A lysine on a loop of the target sits at the heart of this site, within reach of both chains of the starting antibody Fv. The target is a polymer-forming cytoskeletal protein from Alphaproteobacteria, possibly a single domain of it. All structures and binding outcomes here are computed, with no affinity measurements behind them.

Target sequence: MKPVSHTNRLNVGKNVKLKGGVITCDILSVEGKIEASLPSASEIEIGSGGYFKGKAKVTNADISGDFEGELQVKDVLTIRKGGVVSGTVRYGKIVIESGGKISGDMQSFDSMESGR

Starting Fv: VH: QVQLTESGPGLVAPSQSLSITCTVSGFSLTDYRVHWVRQPPGKGLEWLVVIWGKGTTDYNSALKSRLSISKDNSKSQVFLKMNSLQTDDTAMYYCARGREMDYWGQGTTLTVSS VL: DIELTQSPATLSVTPGDSVSLSCRASQSVRNKVHWYQQKSHESPRLLIKYASTLQSGIPSRFSGSGSGTDFTLSINSVETEDFGMYFCQQDFSFEDTFGGGTKLEIK

Folding the sequences together gives this model.
């Protein structure tokens, strides 16, 4: 009997606008504009030109567009060139590439490195 | 040396609330997350809740409505409360330190019985 | 949440045998799996962290492997002190989960 393994992915295209609601998926990829709650996911990816406003709780985040609101990233938050994250941010590890920006209330989950 | 010690009431009647305490030494609660994990007699381990070093909490979603966790960093104590106890909440309750749970307490037994 | 399925449920062996215990996740957890030993009437003890890193103080006969969804704990030349329960745990998601356990018992 083989194990059951699948990944639920939601892609929000660049001309899509979504407002309100709760998103349940494993990977959220945002090229358009969305205001929502993502209470649990493995990854959020915000592409250049993409915009997410609201709350997101993810294991990893890869941000090339804009995030505004509350962001919790259990493992690695990566902010790429052109990426902007603002609001309340909690993370395990943060990586900011040249040209990435973060502002607001930011803090690691624990005082020790790598999410102890 | 790192040590965690659980203490609780032992025997509780159904519908009442559990309050148990994890007292830690050898590390600061601001540096490490602490988990609560339970084990019914003869059964496996069930993760309940974590409190992170900086105070964020996360709960087992199936039990979230009945659980709360808090801590007092200055007293090195972590507190677990569980409401509306039933007989299937009978278990050994452990606290454990860190992401990979490298240290565990000895556990405290809770029996929920009329 | 992420389910972990451990197999077999029970593994009966003679001291000196080499064994492998399986843990499978319902979705990828990358390398965020840890293994614990629990002997009768004792608290769990961390053996392996992050799929393959041996915890300090654990005998080298224990090893771990895997990534993604399939993980293995191996014990080379089982000793009498190794009998007991073995649990895997993932911490990839915010909500941690344990597998159901494998009992390692004397044949």
């Amino acid at each position: 009997m083989k194990p059951v393994s699948h990944t639920n992915r939601l892609n929000v295209g660049k001309n899509v606008k979504l407002k309100g609601g709760v998103i349940t998926c494993d990977i959220l990829s945002v090229e358009g504009k969305i205001e929502a709650s993502l209470p649990s996911a493995s990854e959020i990816e915000i592409g250049s030109g993409g915009y997410f406003k609201g709350k997101a709780k993810v294991t990893n985040a890869d941000i090339s567009g804009d995030f505004e609101g509350e962001l919790q990233v259990k493992d690695v938050l990566t902010i790429r060139k052109g990426g902007v994250v603002s609001g309340t941010v909690r993370y395990g590890k943060i990586v900011i590439e040249s040209g990435g920006k973060i502002s607001g209330d930011m803090q690691s989950f624990d005082s020790m490195e790598s999410g102890r | 040396q790192v040590q965690l010690t659980e203490s609780g009431p032992g025997l509780v009647a159904p519908s009442q609330s559990l309050s148990i305490t994890c007292t830690v030494s050898g590390f600061s609660l601001t540096d490490y997350r602490v988990h609560w994990v339970r084990q019914p007699p003869g059964k496996g381990l069930e993760w309940l809740v974590v409190i992170w070093g900086k105070g964020t909490t996360d709960y087992n979603s199936a039990l979230k409505s009945r659980l709360s966790i808090s801590k007092d960093n200055s007293k090195s104590q972590v507190f677990l409360k569980m409401n509306s106890l039933q007989t299937d909440d009978t278990a050994m309750y452990y606290c454990a330190r860190g992401r990979e749970m490298d240290y565990w307490g000895q556990g405290t037994t809770l029996t929920v019985s009329s | 949440d992420i389910e972990l399925t451990q197999s077999p449920a029970t593994l009966s062996v003679t001291p000196g045998d080499s064994v492998s215990l399986s843990c499978r996740a319902s979705q990828s957890v990358r390398n965020k799996v840890h293994w614990y030993q629990q002997k009768s009437h004792e608290s769990p003890r961390l053996l392996i962290k992050y799929a393959s890193t041996l915890q300090s103080g654990i005998p080298s006969r224990f090893s771990g492997s895997g990534s993604g969804t399939d993980f293995t704990l191996s014990i080379n030349s089982v000793e009498t002190e190794d009998f007991g329960m073995y649990f895997c745990q993932q911490d990839f998601s915010f909500e941690d989960t344990f597998g159901g356990g494998t009992k390692l018992e004397i044949k």

Residues are numbered sequentially along each chain, not by an antibody scheme. The target's lysine, Lys74, forms a salt bridge with light-chain Asp96 and lies against heavy-chain Trp52 and light-chain Phe94. The heavy-chain loops also follow the target's Phe109–Met112 stretch. The starting design is the initial running best, and each mutant is made from and compared with the running best.

Light-chain Arg30Ile is a far poorer predicted binder. The CDR-L1 arginine forms a salt bridge with target Glu43, which isoleucine cannot do. The mutant has no reliably modelled placement, so it is unclear whether the lost charge or the branched, hydrophobic replacement is responsible.

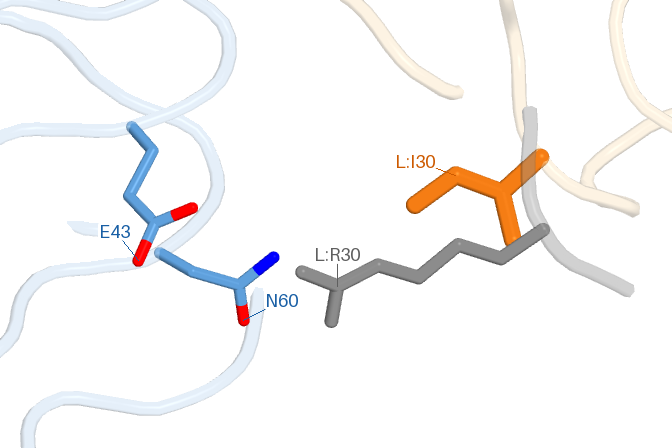
Light-chain Arg30Ile near target Glu43 and Asn60, with the old side chain gray, the new one orange and target residues blue. Here and below, any dashes link polar atoms that lie close in one sampled model; the text counts only contacts that most of the models share.

With heavy-chain Trp52Leu and Gly53Asn, computed binding goes down sharply. In CDR-H2, the tryptophan rests against target Lys74, Phe109 and Asp110, while the glycine backbone hydrogen-bonds to Asp110. The mutant cannot be positioned with confidence. Leucine offers less surface and asparagine adds bulk close to the target, so either could contribute.

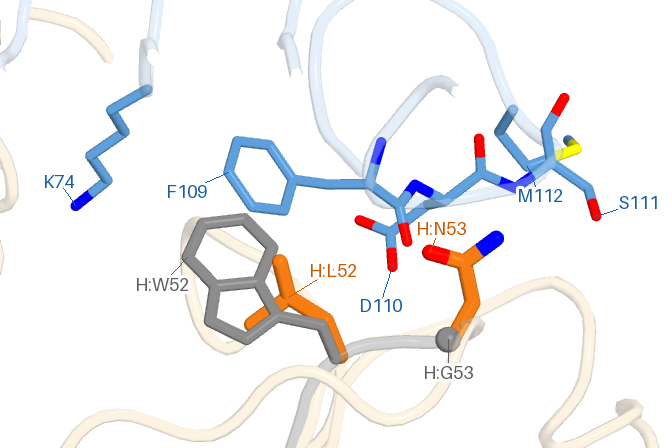
Heavy-chain Trp52Leu and Gly53Asn, overlaid on the earlier pose, with target Lys74, Phe109 and Asp110.

Heavy-chain Asp31Trp with Tyr32His leaves computed binding about the same. Trp31 keeps the aspartate's contact with target Met112 and adds a backbone hydrogen bond to it. His32 also settles against Met112, which the tyrosine only grazes. These extra CDR-H1 contacts bring no net gain, and the running best stands.

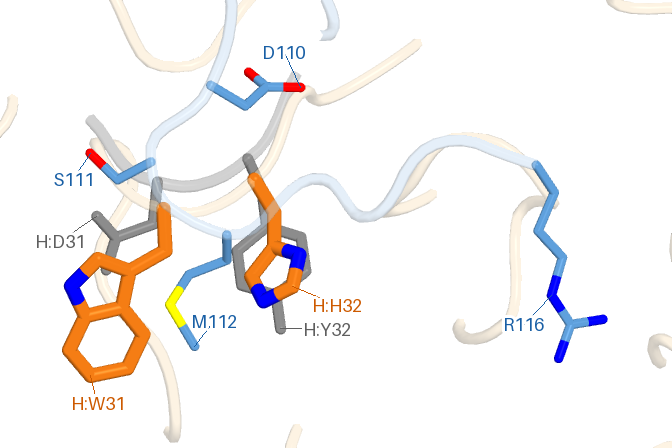
Heavy-chain Asp31Trp and Tyr32His beside target Asp110, Ser111 and Met112.

Heavy-chain Asp31Ser is likewise neutral in the calculation. Serine touches target Met112 and makes the same backbone hydrogen bond as tryptophan. Such different side chains giving similar results suggests that neither size nor charge matters much here.

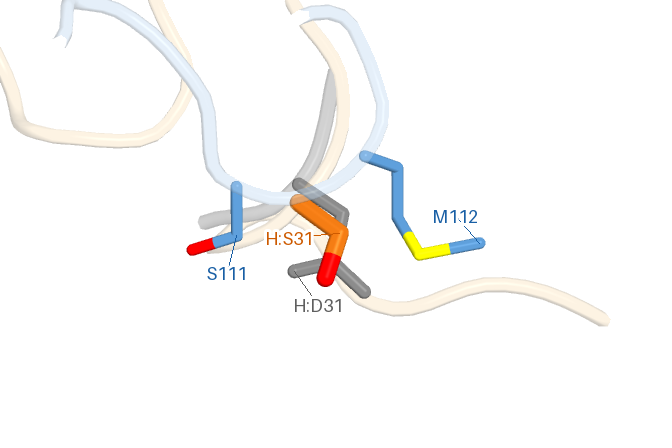
Heavy-chain Asp31Ser beside target Ser111 and Met112.

The heavy-chain combination Arg33Lys, Thr56Asn and Arg99Lys is strongly disfavored by the calculation. Before the edits, Arg33 pairs with target Asp110 while lying near the like-charged Lys74, Thr56 touches Phe109, and Arg99 pairs with Asp75. No dependable pose emerges afterward. Keeping both positive charges is evidently not enough, but the loss cannot be assigned to one edit.

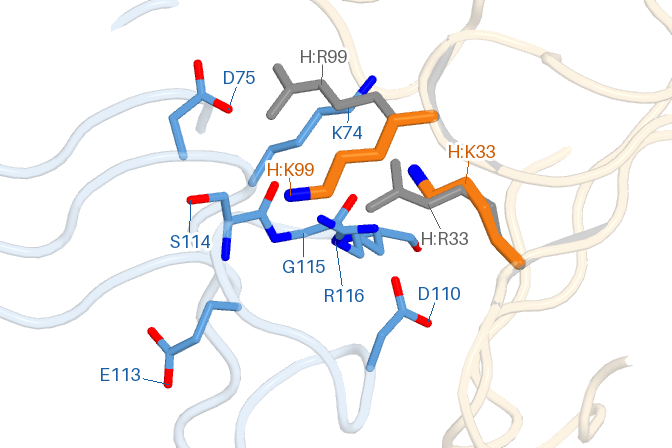
Heavy-chain Arg33Lys and Arg99Lys, overlaid on the earlier pose, with target Lys74, Asp75 and Asp110.

Light-chain Phe92Lys is predicted to destabilize the complex severely. This CDR-L3 phenylalanine covers target Ser42 and Thr59, and its backbone hydrogen-bonds to Thr59. The mutant's placement is uncertain. A flexible, charged chain is probably a poor substitute for a broad nonpolar ring over these small, neutral residues.

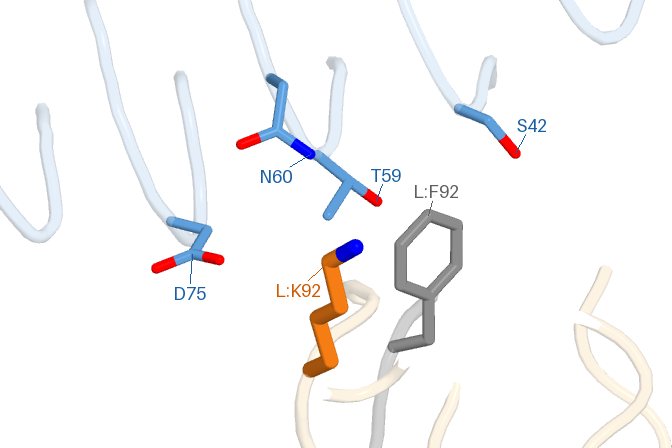
Light-chain Phe92Lys near target Ser42, Thr59 and Asn60.

With heavy-chain Tyr32Thr and Arg99Tyr, computed binding goes up. In CDR-H3, Tyr99 trades the salt bridge to target Asp75 for a hydrogen bond to Asp110 and contact with Ser114. Thr32 only brushes Asp110, and light-chain Arg24 loses contact with target Pro3. Neither edit is isolated, and both carry forward in the new running best.

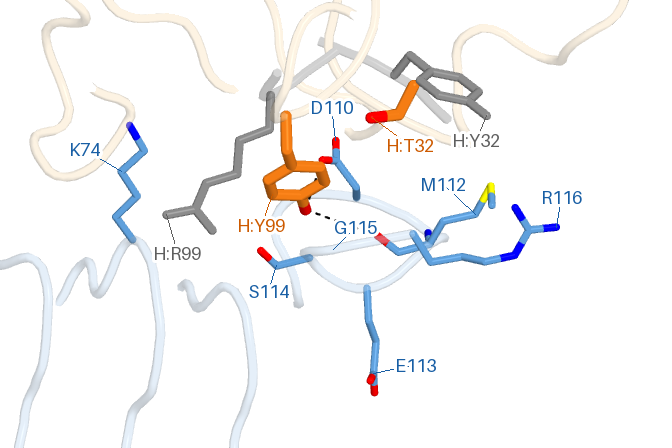
Heavy-chain Tyr32Thr and Arg99Tyr with target Asp110, Met112 and Ser114.

Heavy-chain Tyr99Leu makes little difference to predicted binding. Leucine gives up the tyrosine's interactions with target Asp110 and Ser114 and finds no lasting partner. Those interactions therefore seem dispensable and probably do not explain the preceding gain. Tyr99 stays in the running best.

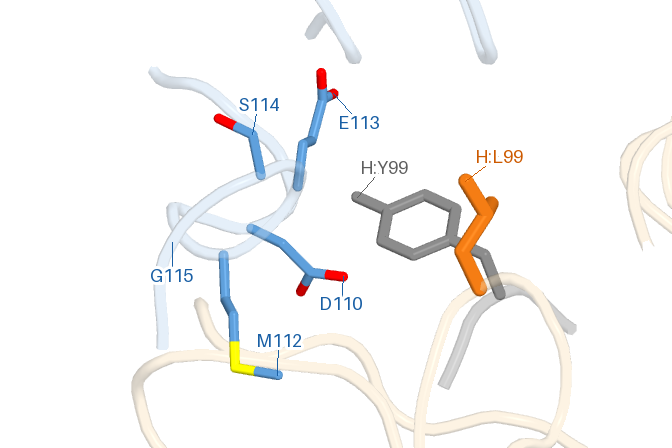
Heavy-chain Tyr99Leu near target Asp110, Glu113 and Ser114.

Heavy-chain Gly53Tyr with light-chain Phe92His is a much poorer predicted binder. Gly53 makes backbone hydrogen bonds to target Phe109 and Asp110, and Phe92 lies over Ser42 and Thr59. The mutant does not settle into a trustworthy pose. Tyrosine may crowd the backbone pairing, and histidine is smaller and more polar than phenylalanine, but their effects cannot be separated.

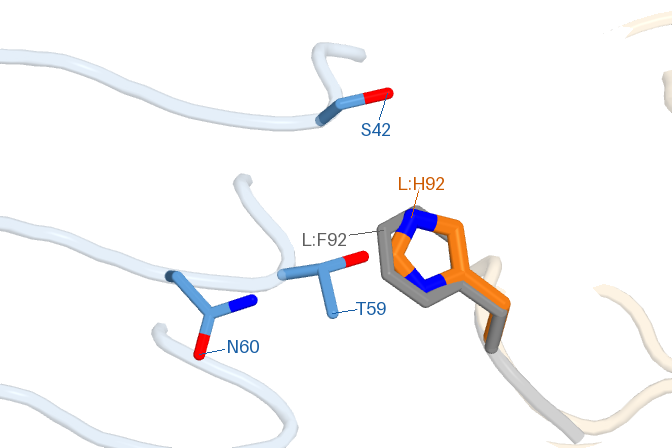
Light-chain Phe92His, overlaid on the earlier pose, with target Ser42, Thr59 and Asn60.

Heavy-chain Asp31Ser and Lys54Asp, together with light-chain Asp91Thr, make computed binding go down steeply. Asp54 gains a salt bridge to target Arg90 and stays on Phe109, but loses the lysine's contacts with Gln107, Ser108, Asp110 and Ser111. Thr91 keeps a backbone hydrogen bond to target Lys74 but loses the salt bridge the aspartate makes in the running best. Ser31 now only skims Met112. Since Asp31Ser was neutral earlier, the other edits are the likelier causes.

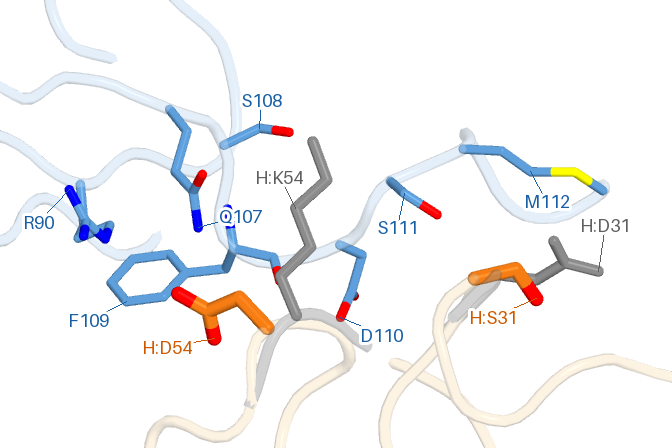
Heavy-chain Lys54Asp and Asp31Ser with target Arg90, Gln107, Phe109 and Met112.

Light-chain Lys32Glu is disfavored by the calculation. The CDR-L1 lysine forms a salt bridge with target Asp75, and glutamate puts a like charge beside that acid. Glu32 pairs with target Arg116 instead, which light-chain Tyr50 now also touches, but these gains apparently fail to offset the switch from attraction to repulsion.

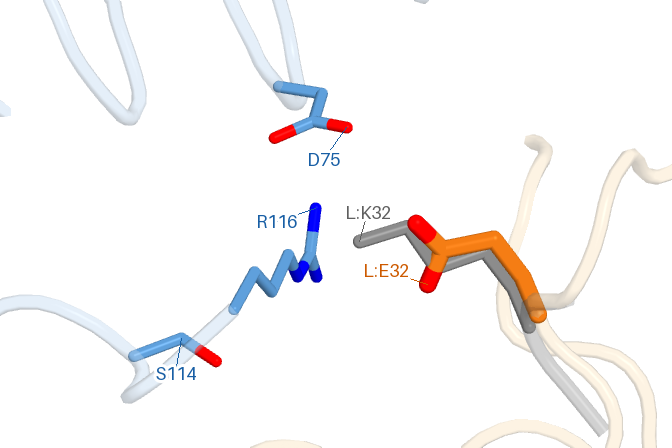
Light-chain Lys32Glu with target Asp75, Ser114 and Arg116.

Heavy-chain Trp52Arg is predicted to destabilize the complex greatly. Arginine still touches target Phe109 but loses the tryptophan's contact with Lys74. A broad aromatic ring suits both a phenyl group and a lysine's aliphatic stem, whereas another positive charge is a poor neighbor for lysine. Together with the earlier leucine mutant, this points to a need for the large ring.

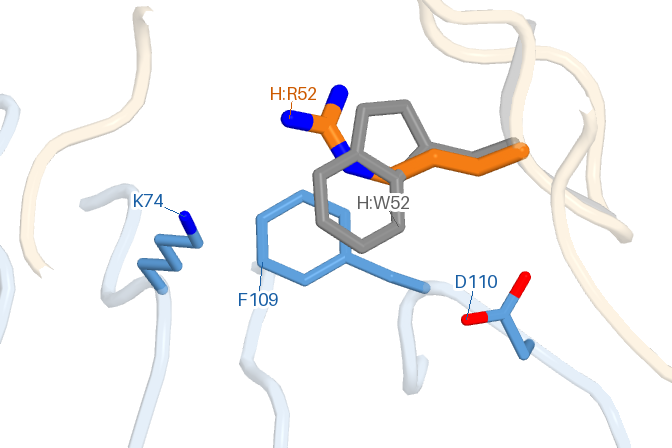
Heavy-chain Trp52Arg with target Lys74, Phe109 and Asp110.

Pairing heavy-chain Lys54Asp with light-chain Lys32Gly gives a far poorer predicted binder. Asp54 again reaches target Arg90 while shedding contacts along Gln107–Ser111, and Gly32 gives up the salt bridge to Asp75. New contacts from heavy-chain Asp31 to target Ser111, and from light-chain Tyr50 to target Ser114 and Arg116, do not compensate. Both Asp54 mutants fare badly, although neither isolates that edit.

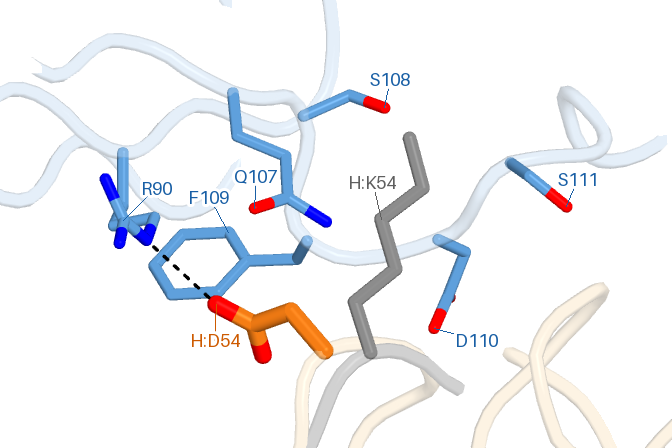
Heavy-chain Lys54Asp with target Arg90, Gln107 and Phe109.

Heavy-chain Lys54Met is favored by the calculation and becomes the running best. Methionine keeps the backbone hydrogen bond to target Phe109 and lies against Arg90, Gln107 and Phe109, giving up the lysine's contacts with Ser108, Asp110 and Ser111. Heavy-chain Asp31 gains hydrogen bonds to Ser111, while heavy-chain Thr56 leaves Phe109. A long, neutral chain plausibly covers this surface without bringing a positive charge near Arg90, and offers nonpolar contact that the short aspartate cannot.

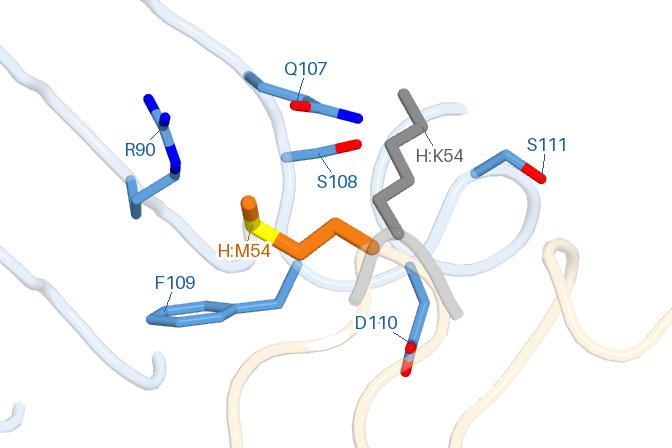
Heavy-chain Lys54Met with target Arg90, Gln107 and Phe109.

Heavy-chain Tyr99Arg with light-chain Arg30Asn and Ser93Ala is a better predicted binder, and all three edits carry forward. The restored Arg99 forms a salt bridge with target Asp75, replacing a tyrosine that by now touches Glu113. Ala93 retains the backbone hydrogen bond to target Lys74. Asn30 loses the Glu43 salt bridge and only grazes Asn60. No single edit can be credited, but that bridge appears nonessential, so its loss alone is unlikely to explain the isoleucine result.

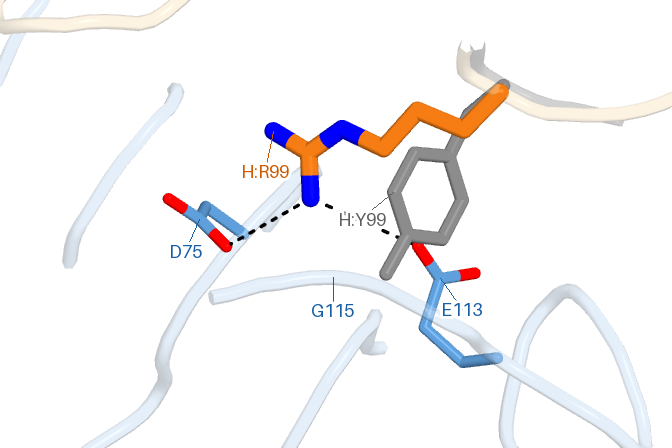
Heavy-chain Tyr99Arg with target Asp75, Glu113 and Gly115.

Heavy-chain Asp31Lys leaves computed binding essentially unchanged and is not kept. Despite the reversed charge, the residue still touches target Met112 and makes backbone hydrogen bonds to Ser111 and Met112, although heavy-chain Thr30 loses a hydrogen bond to Ser111. This position again seems to act mainly through its backbone.

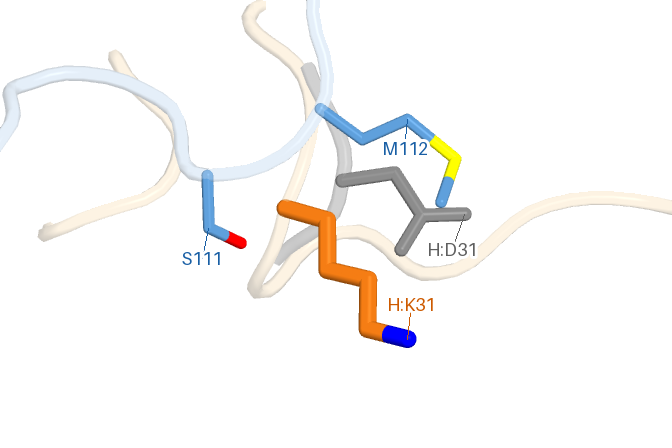
Heavy-chain Asp31Lys beside target Ser111 and Met112.

Heavy-chain Arg33Asn is predicted to stabilize the complex and becomes the running best. The arginine forms salt bridges with target Asp110 and Glu113 but sits near the positive Lys74. Asparagine hydrogen-bonds to Asp110 through both backbone and side chain without that repulsion, which lysine at this position would presumably retain. Heavy-chain Arg99 also moves from target Asp75 to lie against Lys74 and hydrogen-bond to its backbone. Relieving the crowded positive charge may be worth more than the lost salt bridges.

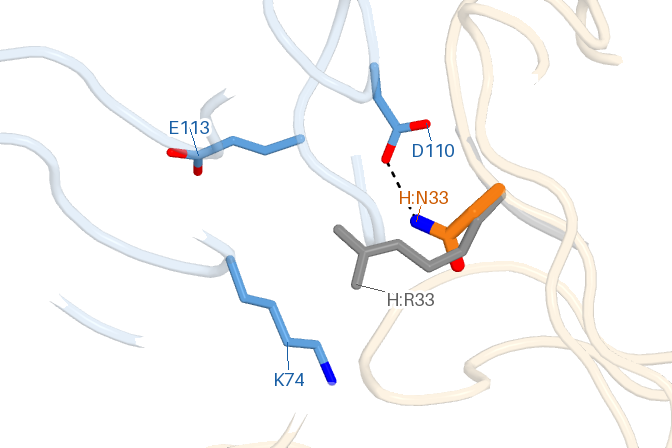
Heavy-chain Arg33Asn with target Lys74, Asp110 and Glu113.

With heavy-chain Gly53Thr and Asp102Ser plus light-chain Phe94Val, computed binding goes down by a wide margin. Val94 still touches target Lys57 and Val58 but no longer reaches Gln72, Lys74 or Phe109. Thr53 replaces the glycine's backbone bonds to Phe109 and Asp110 with a side-chain bond to the Phe109 backbone, and heavy-chain Thr30 and Asp31 lose hydrogen bonds to target Ser111. Position 102 has no persistent target contact either way, so the other edits are the likelier causes.

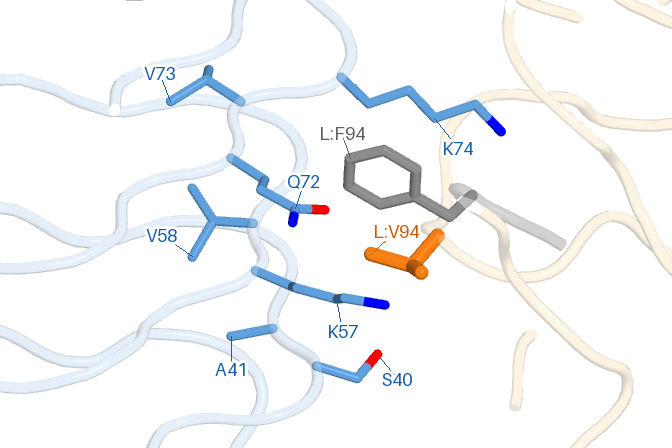
Light-chain Phe94Val with target Lys57, Val58, Gln72 and Lys74.

The best design overall is the Arg33Asn mutant, a far better predicted binder than the start, with a confidently modelled interface. It carries heavy-chain Tyr32Thr, Arg33Asn and Lys54Met and light-chain Arg30Asn and Ser93Ala, with heavy-chain position 99 back at arginine.

Final Fv: VH: QVQLTESGPGLVAPSQSLSITCTVSGFSLTDTNVHWVRQPPGKGLEWLVVIWGMGTTDYNSALKSRLSISKDNSKSQVFLKMNSLQTDDTAMYYCARGREMDYWGQGTTLTVSS VL: DIELTQSPATLSVTPGDSVSLSCRASQSVNNKVHWYQQKSHESPRLLIKYASTLQSGIPSRFSGSGSGTDFTLSINSVETEDFGMYFCQQDFAFEDTFGGGTKLEIK

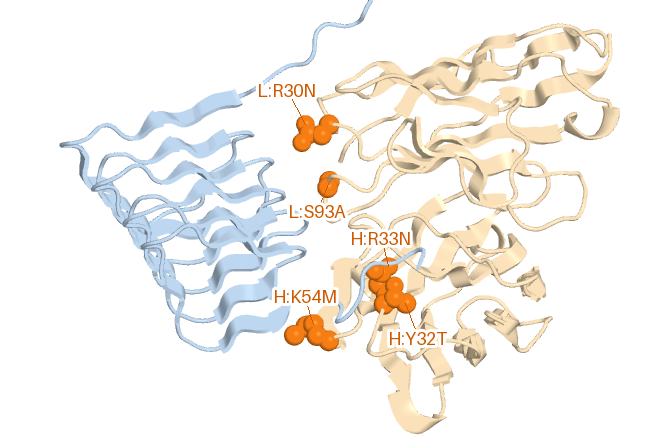
The final complex, with the target pale blue, the binder pale orange and side chains that differ from the start as orange spheres.

The predictions favor a binder that surrounds target Lys74 and Phe109 with large aromatic side chains, here heavy-chain Trp52 and light-chain Phe94, and covers target Ser42 and Thr59 with light-chain Phe92. The evidence for Phe94 comes from a combined mutant. Along the target's Phe109–Met112 stretch, they favor backbone hydrogen bonding, with glycine at heavy-chain 53, a neutral hydrogen-bonding side chain at heavy-chain 33 for target Asp110, and a long, uncharged one at heavy-chain 54 beside target Arg90. Light-chain Lys32 is best kept positive for target Asp75, and light-chain Asp96 and heavy-chain Asp58 pair with target Lys74 and Lys57, though neither is tested by an edit. Heavy-chain positions 31 and 99 tolerate varied side chains.

The calculations argue against replacing the aromatic anchors, crowding positive charge around target Lys74, placing an acid beside target Asp75, and putting isoleucine at light-chain 30. Added bulk at heavy-chain 53 and aspartate at heavy-chain 54 are also suspect, although seen only alongside other edits. A new salt bridge does not by itself improve predicted binding at this site, where close packing, backbone pairing and compatible neighboring charges appear to matter more.